# Mutating a minibinder against an Enterococcus winged helix-turn-helix protein

The target is a winged helix-turn-helix domain-containing protein from Enterococcus.

Target sequence: MYNIGITQPVEEFERTYVEKLGRNQYKLVTVDVNNMDTILSDLDGVLLKENEKNLSETCGIIMKIRERSNSFIWVLSEKPTAVQKVIYLHLGADGTFSNENEPEEMTLTIKNLLNRQKKASGTENDKPLDSKEEVQSGAVSHFKLLPNNLSVQIGKERTEVTLTRLEFKLLSLLYEHQSQGLSYKEIYENIWDDAYKGSKYRVANLIFHLREKLELQNINSSIIKTVRSKGYMLSLN

Starting binder: SSLAEKLLLEIIKAIEDYDKKIETEKKLLKALKKEDKKTQESFYKLVMRILKYFGVPKSKREEFKKEYDKIIN

Computed backbone of the complex, before any changes:
């Protein structure tokens, strides 16, 4: 069961976006954006109602949530412009929905992202991870960072994956510390050149997007491993 | 507002391209000068908040402030 925060009354959400989340799979909780610090740690996702008249407010709330939690963020926007969608994504939102979206589309998007986060966060079963995946994670035949292209070549076919500068810096940092791993603090302070203030979400979100780019190129993203309660590591062997 | 959104997006892209300087948007800042004072102030506060959010060092945030003040004020 996933806990989903909604920044408007649940009845208004259900009237606008249809009751297709399935109350048996999701617990819906109204969130006051002015007093949400306590509840955010318990949420798997937030459905944020856009303030169409105040872009700054919507952006501020996205950043506030992202600074305080690992929660997914979906922006509910009636008529978002393409530029607005891209801005929200850059700030850390995981998508936008309108009241004209097919209800199943929203439900499946939320489900798919929550399931990927559960895998990516290293919510591990009791089995030793390496006993099943040892051959897969240790079998990288080629790995080469290309700083001039902001890319990495991976695998037998030397697939070139284009990265953002932050993603490239993250991958380079993990490569430099292969098999040791780095804490959230160590990653944060190296990537952003600023003091770590306890917000794990920026690191986790950057890792999620890096893993997603690898998966889109049919590369096993488990080469970037979650170290429970510590951080992340790159494992090429 | 559309202009401000485009400028905001270009600034965000420059921050994510880590080593690029926040220098490129003089033309768009000059266009922002034509907007009302509330729009200008709201845009400035938002950009400064976003720069801090992405961990831009204080010295680089002050460089943006100087360029903004030069063009807008």
């Amino acid at each position: 069961m996933y806990n989903i925060g909604i920044t408007q009354p649940v009845e208004e959400f259900e009237r606008t976006y249809v009751e297709k989340l399935g109350r048996n799979q999701y617990k819906l909780v109204t969130v006051d954006v002015n007093n949400m610090d306590t509840i955010l740690s318990d949420l798997d996702g937030v459905l944020l109602k856009e303030n169409e008249k105040n872009l700054s407010e919507t952006c501020g709330i996205i950043m506030k949530i992202r600074e305080r939690s690992n929660s997914f963020i979906w922006v509910l926007s009636e008529k978002p412009t393409a530029v607005q969608k891209v801005i929200y994504l850059h700030l850390g939102a995981d998508g936008t929905f309108s009241n004209e979206n097919e209800p199943e589309e929203m439900t499946l998007t939320i489900k798919n992202l929550l399931n990927r986060q559960k895998k990516a966060s290293g919510t591990e079963n009791d089995k030793p991870l390496d006993s099943k995946e040892e051959v897969q994670s240790g079998a990288v035949s080629h790995f080469k960072l290309l700083p001039n292209n902001l890319s990495v070549q991976i695998g037998k076919e030397r697939t070139e994956v284009t990265l953002t500068r932050l993603e490239f810096k993250l991958l380079s940092l993990l490569y430099e510390h292969q098999s040791q791993g780095l804490s959230y603090k160590e990653i944060y302070e190296n990537i952003w050149d600023d003091a770590y203030k306890g917000s794990k979400y920026r690191v986790a979100n950057l890792i999620f997007h890096l893993r997603e780019k690898l998966e889109l190129q049919n590369i096993n993203s488990s080469i970037i491993k979650t170290v429970r309660s510590k951080g992340y590591m790159l494992s090429l062997n | 507002s559309s202009l401000a959104e485009k400028l905001l997006l270009e600034i965000i892209k420059a921050i994510e391209d880590y080593d690029k300087k926040i220098e490129t948007e003089k033309k768009l800042l000059k266009a922002l000068k034509k907007e009302d004072k509330k729009t200008q102030e709201s845009f400035y506060k938002l950009v400064m908040r976003i720069l801090k959010y992405f961990g831009v060092p204080k010295s680089k945030r002050e460089e943006f402030k100087k360029e903004y003040d030069k063009i807008i004020n």

Every structure and outcome here comes from computation, with nothing measured in the lab.

## E16V, L46R, F54V

Binder E16, in a loop, hydrogen-bonds to and rests against target H90. On the binder's third helix, L46 touches target S56 and F54 touches target L91.

The design scores far below the start, with no reliable placement on the target. Losing a hydrogen bond, adding a charge and shrinking an aromatic could each hurt, so no single mutation takes the blame.

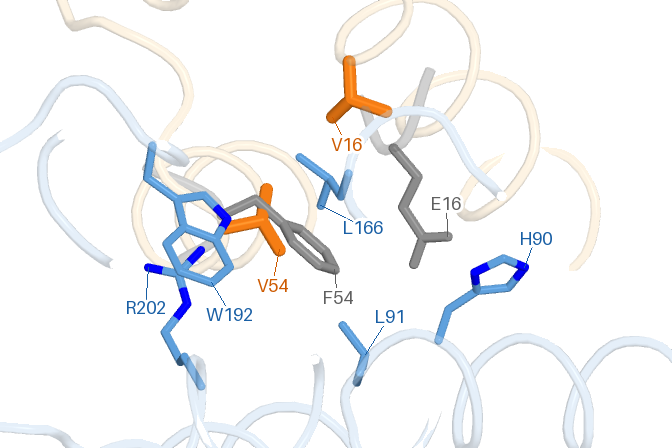
F54V and E16V near target H90 and L91, with old side chains in gray, new ones in orange and target residues in blue. Throughout, dashed lines are the polar contacts of just the one model drawn; the text goes by what most predictions agree on, which may be fewer bonds.

## L8M, I50T, K52L

L8, on the binder's first helix, contacts target I87. On the third, I50 sits against target M63 and L91, while K52 only grazes target R202.

The calculation strongly disfavors this set and finds no convincing complex. A polar threonine beside two greasy target side chains is a plausible culprit, but it is not tested alone.

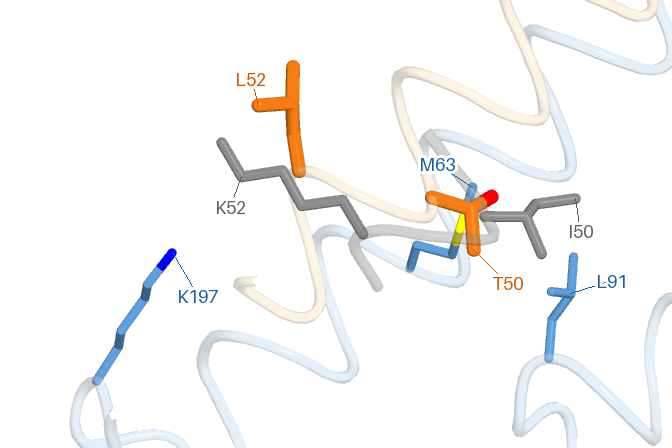
K52L and I50T with target M63, L91 and K197.

## R49Q

Binder R49, on the third helix, lies against target M63 and forms a salt bridge with target E67.

This design scores below the start. Q49 keeps the M63 contact, but a neutral amide cannot form the salt bridge, which probably explains the drop.

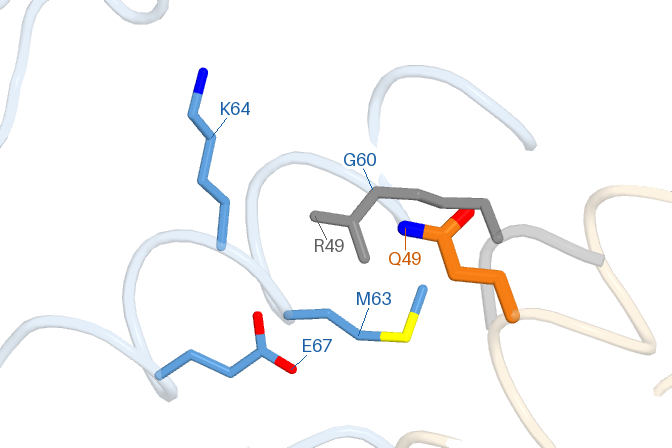
R49Q with target M63, K64 and E67.

## L9K

From the first helix, binder L9 nestles against target V83, V86 and I87.

Lysine is heavily disfavored, and the binder's position becomes uncertain. All three target residues are hydrophobic, so a charge among them would likely lose water without gaining a partner.

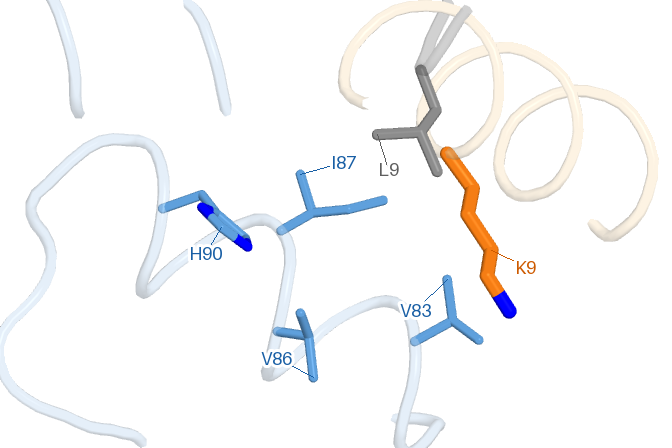
L9K beside target V83, V86, I87 and H90.

## Y18F, R49L, F54I

Y18, on the binder's second helix, brushes target R165. Binder R49 contacts target M63 and E67, and binder F54 meets target L91.

Together these score far below the start and give no dependable pose. Leucine rules out the salt bridge, as glutamine did, though the other mutations may add to the damage.

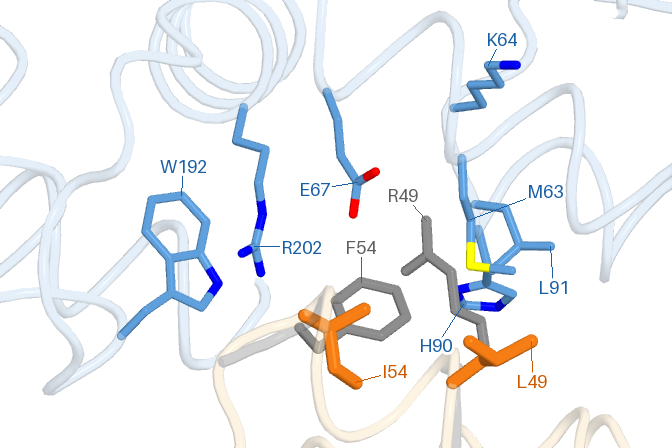
F54I and R49L near target M63, E67 and L91.

## E16D, I50V, S59E

Binder E16 hydrogen-bonds to target H90, and binder I50 touches target M63 and L91. S59, on the binder's fourth helix, has no lasting target contact.

The design scores above the start and becomes the current lead, carrying all three mutations forward. D16 contacts target T164 instead of H90, V50 keeps both neighbors, and E59 stays off the interface. The backbone of binder K52 gains a hydrogen bond to target R202. The shorter side chains may let the binder settle differently, but the credit cannot be divided.

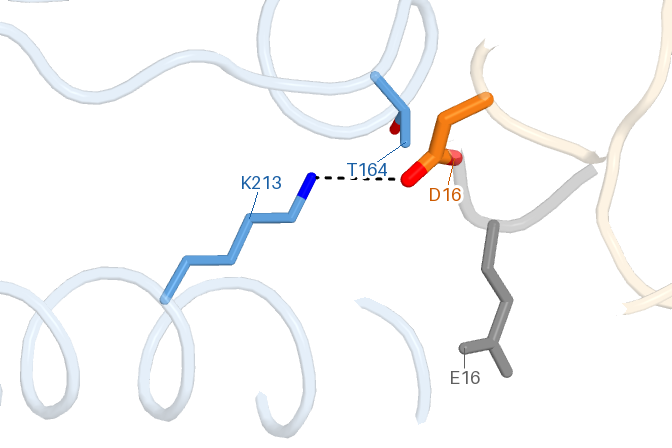
E16D with target T164 and K213.

## E5L, L9I, Y53L

On the first helix, binder E5 touches target L55 and hydrogen-bonds to target Q84, while binder L9 covers target V83, V86 and I87. On the third, binder Y53 contacts target M63, R66, E67 and L91 and hydrogen-bonds to the L91 backbone.

The result falls far below the current lead, with no trustworthy docking. Leucine side chains can make neither hydrogen bond, and isoleucine changes the shape at position 9. Any of these could matter.

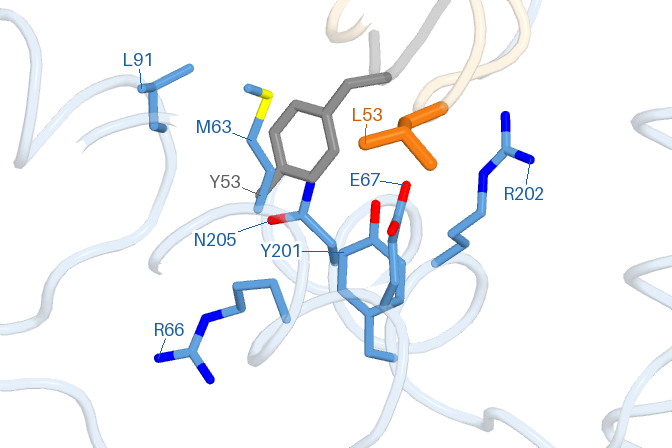
Y53L among target M63, R66, E67 and L91.

## R49L, Y53L, F54W

All three binder residues sit on the third helix, facing the target surface formed by M63, R66, E67 and L91.

This combination is strongly disfavored, and no clear binding mode emerges. It removes the salt bridge and the tyrosine hydroxyl together while enlarging position 54, so it says little about tryptophan itself.

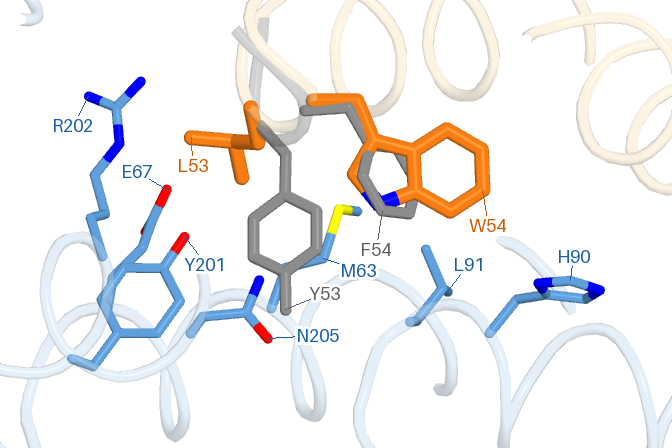
Y53L and F54W near target M63, E67, H90 and L91.

## D16M

In the current lead, the binder's loop residue D16 touches target T164.

Methionine scores far below aspartate and leaves the complex poorly defined. One contact hardly explains so large an effect. Since glutamate also gives a docked binder, this loop may prefer an acidic or at least polar residue.

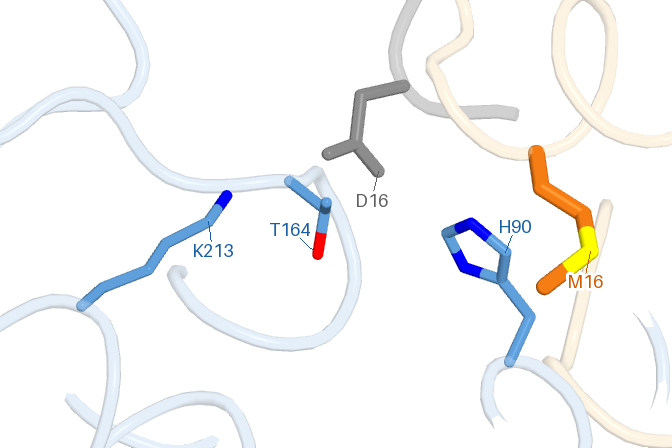
D16M near target H90, T164 and K213.

## K21Q

K21 sits on the binder's second helix and makes no consistent contact with the target.

The calculation favors glutamine, and this design becomes the current lead. Q21 also stays off the target. Elsewhere, binder K6 gains target V83 and binder L46 gains target C59, while binder V50 loses target L91 and binder K52 loses its hydrogen bond to target R202. The effect appears indirect, and these shifts offer no clear explanation.

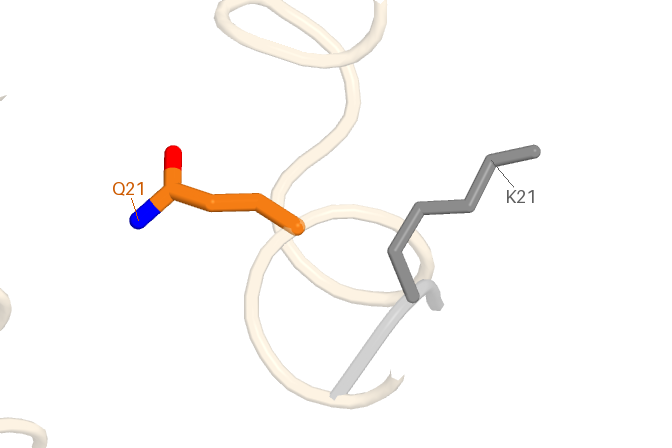
K21Q, with no target residue close enough to draw.

## L46F, F54E, G55W

Binder L46 now contacts target L55, S56 and C59, and binder F54 rests on target L91. Binder G55, in the loop after the third helix, is in marginal contact with target K169.

The design lands far below the current lead, without a credible pose. Glutamate is a poor match for a leucine surface, phenylalanine may crowd position 46, and the loop may need glycine's flexibility. These possibilities cannot be separated.

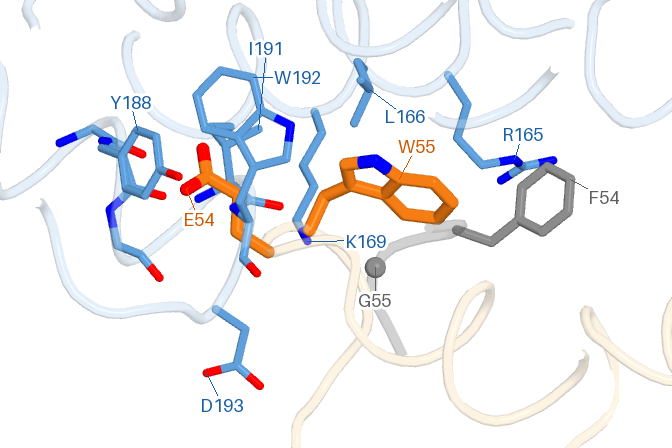
G55W and F54E near target R165, K169 and W192.

## L9E, Y53F, F54I

Binder L9 covers target V83, V86 and I87. Binder Y53 and F54 both touch target L91, with Y53 also reaching M63, R66 and E67 and bonding to the L91 backbone.

These mutations are heavily disfavored, and the placement is unresolved. Given the lysine result, a charge at position 9 might suffice, so the value of the tyrosine hydroxyl remains open.

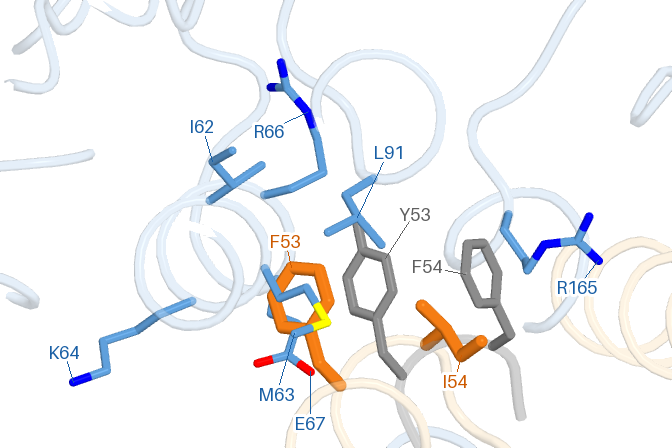
Y53F and F54I near target M63, R66, E67 and L91.

## L9E, R49Q, V50Y

Binder L9 sits on the target's hydrophobic patch around V86. Binder R49 and V50 both touch target M63, and R49 pairs with target E67.

The design scores far below the current lead and has no reliable pose. R49Q is already costly alone, and the charge at 9 or the bulk at 50 could compound that.

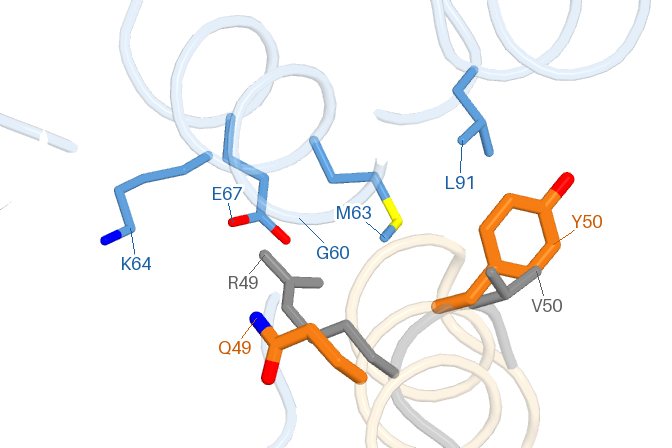
R49Q and V50Y with target M63, E67 and L91.

## L9D

This mutation changes only binder L9, the partner of target V83, V86 and I87.

Aspartate is strongly disfavored, with no convincing complex. Both charge signs now fare badly as single mutations, suggesting that the patch needs a nonpolar partner.

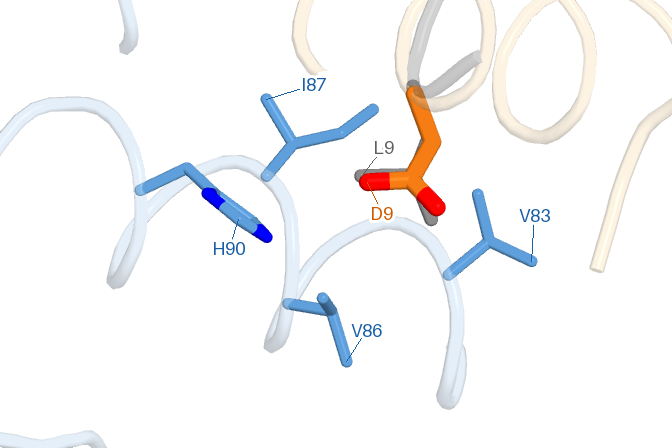
L9D beside target V83, V86, I87 and H90.

## V50I

Binder V50 touches target M63, and this mutation restores the starting residue.

The design scores about level with the current lead, which keeps valine. I50 reaches target L91 as well, and target I87 trades its contact with binder L8 for one with binder I12. Either branched side chain seems to fit, hinting that I50V was not the source of the earlier gain.

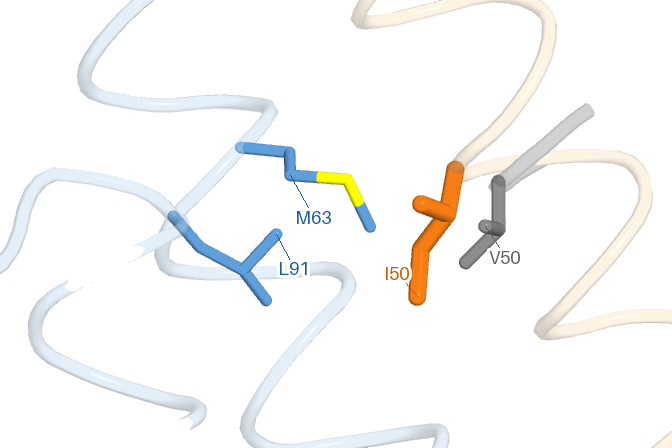
V50I with target M63 and L91.

## K52L

In the current lead, binder K52 forms a salt bridge with D194 in a target loop.

The calculation shows essentially no preference, and lysine stays. L52 makes no persistent target contact, so this salt bridge appears dispensable, perhaps because it is exposed to water. That also points toward L8M or I50T as the trouble in the earlier design containing K52L.

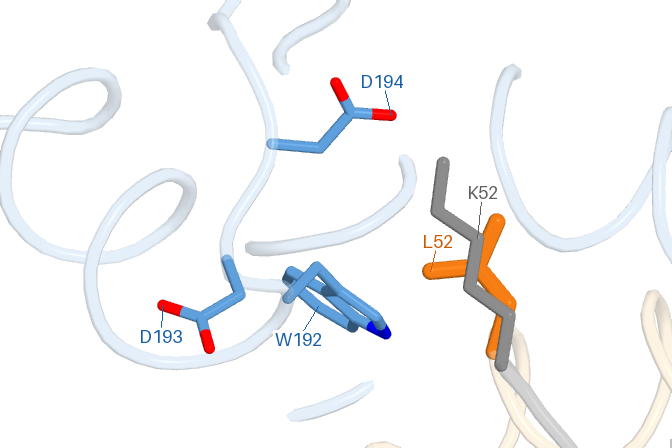
K52L near target W192, D193 and D194.

## Y53R

Binder Y53 contacts target M63, R66, E67 and L91 and hydrogen-bonds to the L91 backbone.

Arginine scores far below tyrosine. R53 keeps M63, L91 and the hydrogen bond but loses R66 and E67, and binder R49 loses its salt bridge to target E67. A hydrogen bond alone seems insufficient: the ring probably fills the site better, and a positive charge near target R66 may be unwelcome.

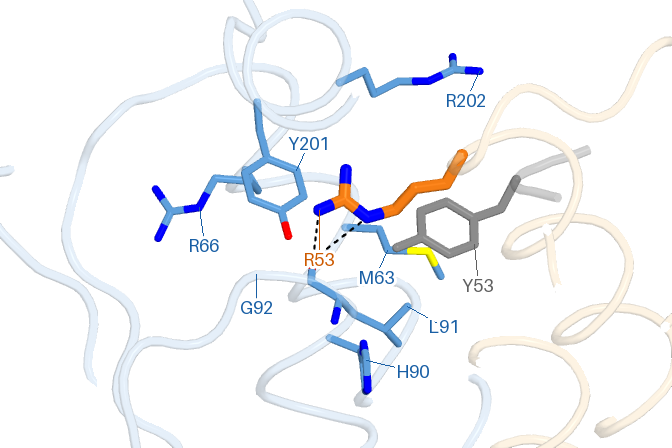
Y53R with target M63, R66, H90 and L91.

## V50Y

Binder V50 presents a small hydrophobic side chain to target M63.

Tyrosine is disfavored by a wide margin. Y50 contacts target L91 instead of M63. Binder L46 loses target L55, while binder I12 gains target I87 and binder R49 gains target G60. With valine and isoleucine both tolerated, the ring is probably too large and shifts the surrounding packing.

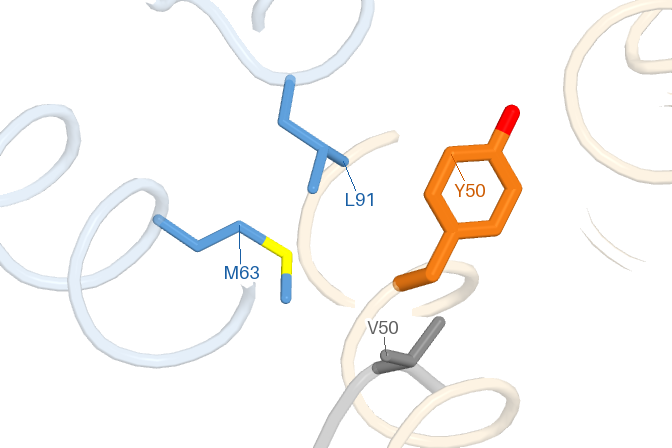
V50Y with target M63 and L91.

## The best design

The best design carries E16D, K21Q, I50V and S59E. It scores far above the start, and its interface is predicted with confidence.

Final binder: SSLAEKLLLEIIKAIDDYDKQIETEKKLLKALKKEDKKTQESFYKLVMRVLKYFGVPKEKREEFKKEYDKIIN

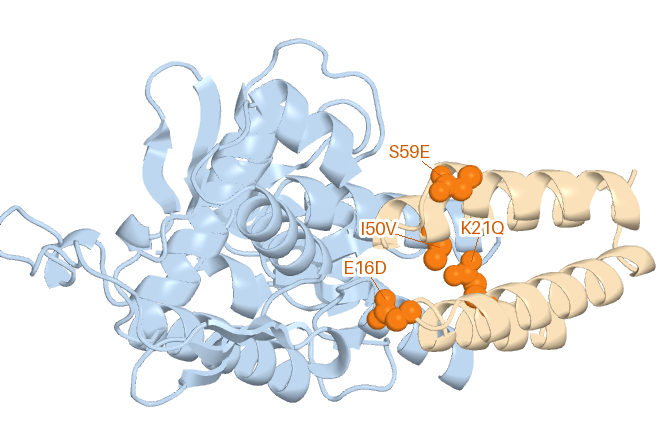
The whole final complex, with the target in pale blue, the binder in pale orange and side chains that differ from the start as orange spheres.

## What this target wants from a binder

The predictions favor two binder helices covering a largely hydrophobic surface. On the first, L9 meets target V83, V86 and I87, and either charge there is strongly disfavored. Binder L8 and I12 extend the packing across target I87 and H90, while binder E5 hydrogen-bonds to target Q84.

On the third helix, the calculation favors arginine at 49 to pair with target E67, valine or isoleucine at 50 against target M63, and tyrosine at 53 to span target M63, R66, E67 and L91. Binder L46 and F54 add hydrophobic contacts, but like E5 and L8 they change only in combinations, so their individual needs are less certain.

Around this core, the predictions favor an acidic residue at binder position 16 and glutamine over lysine at 21, although neither has a steady target contact in the best design. Position 52 accepts lysine or leucine. The clearest things to avoid are a charge at 9, methionine at 16, losing the salt bridge at 49, a bulky ring at 50 and arginine at 53.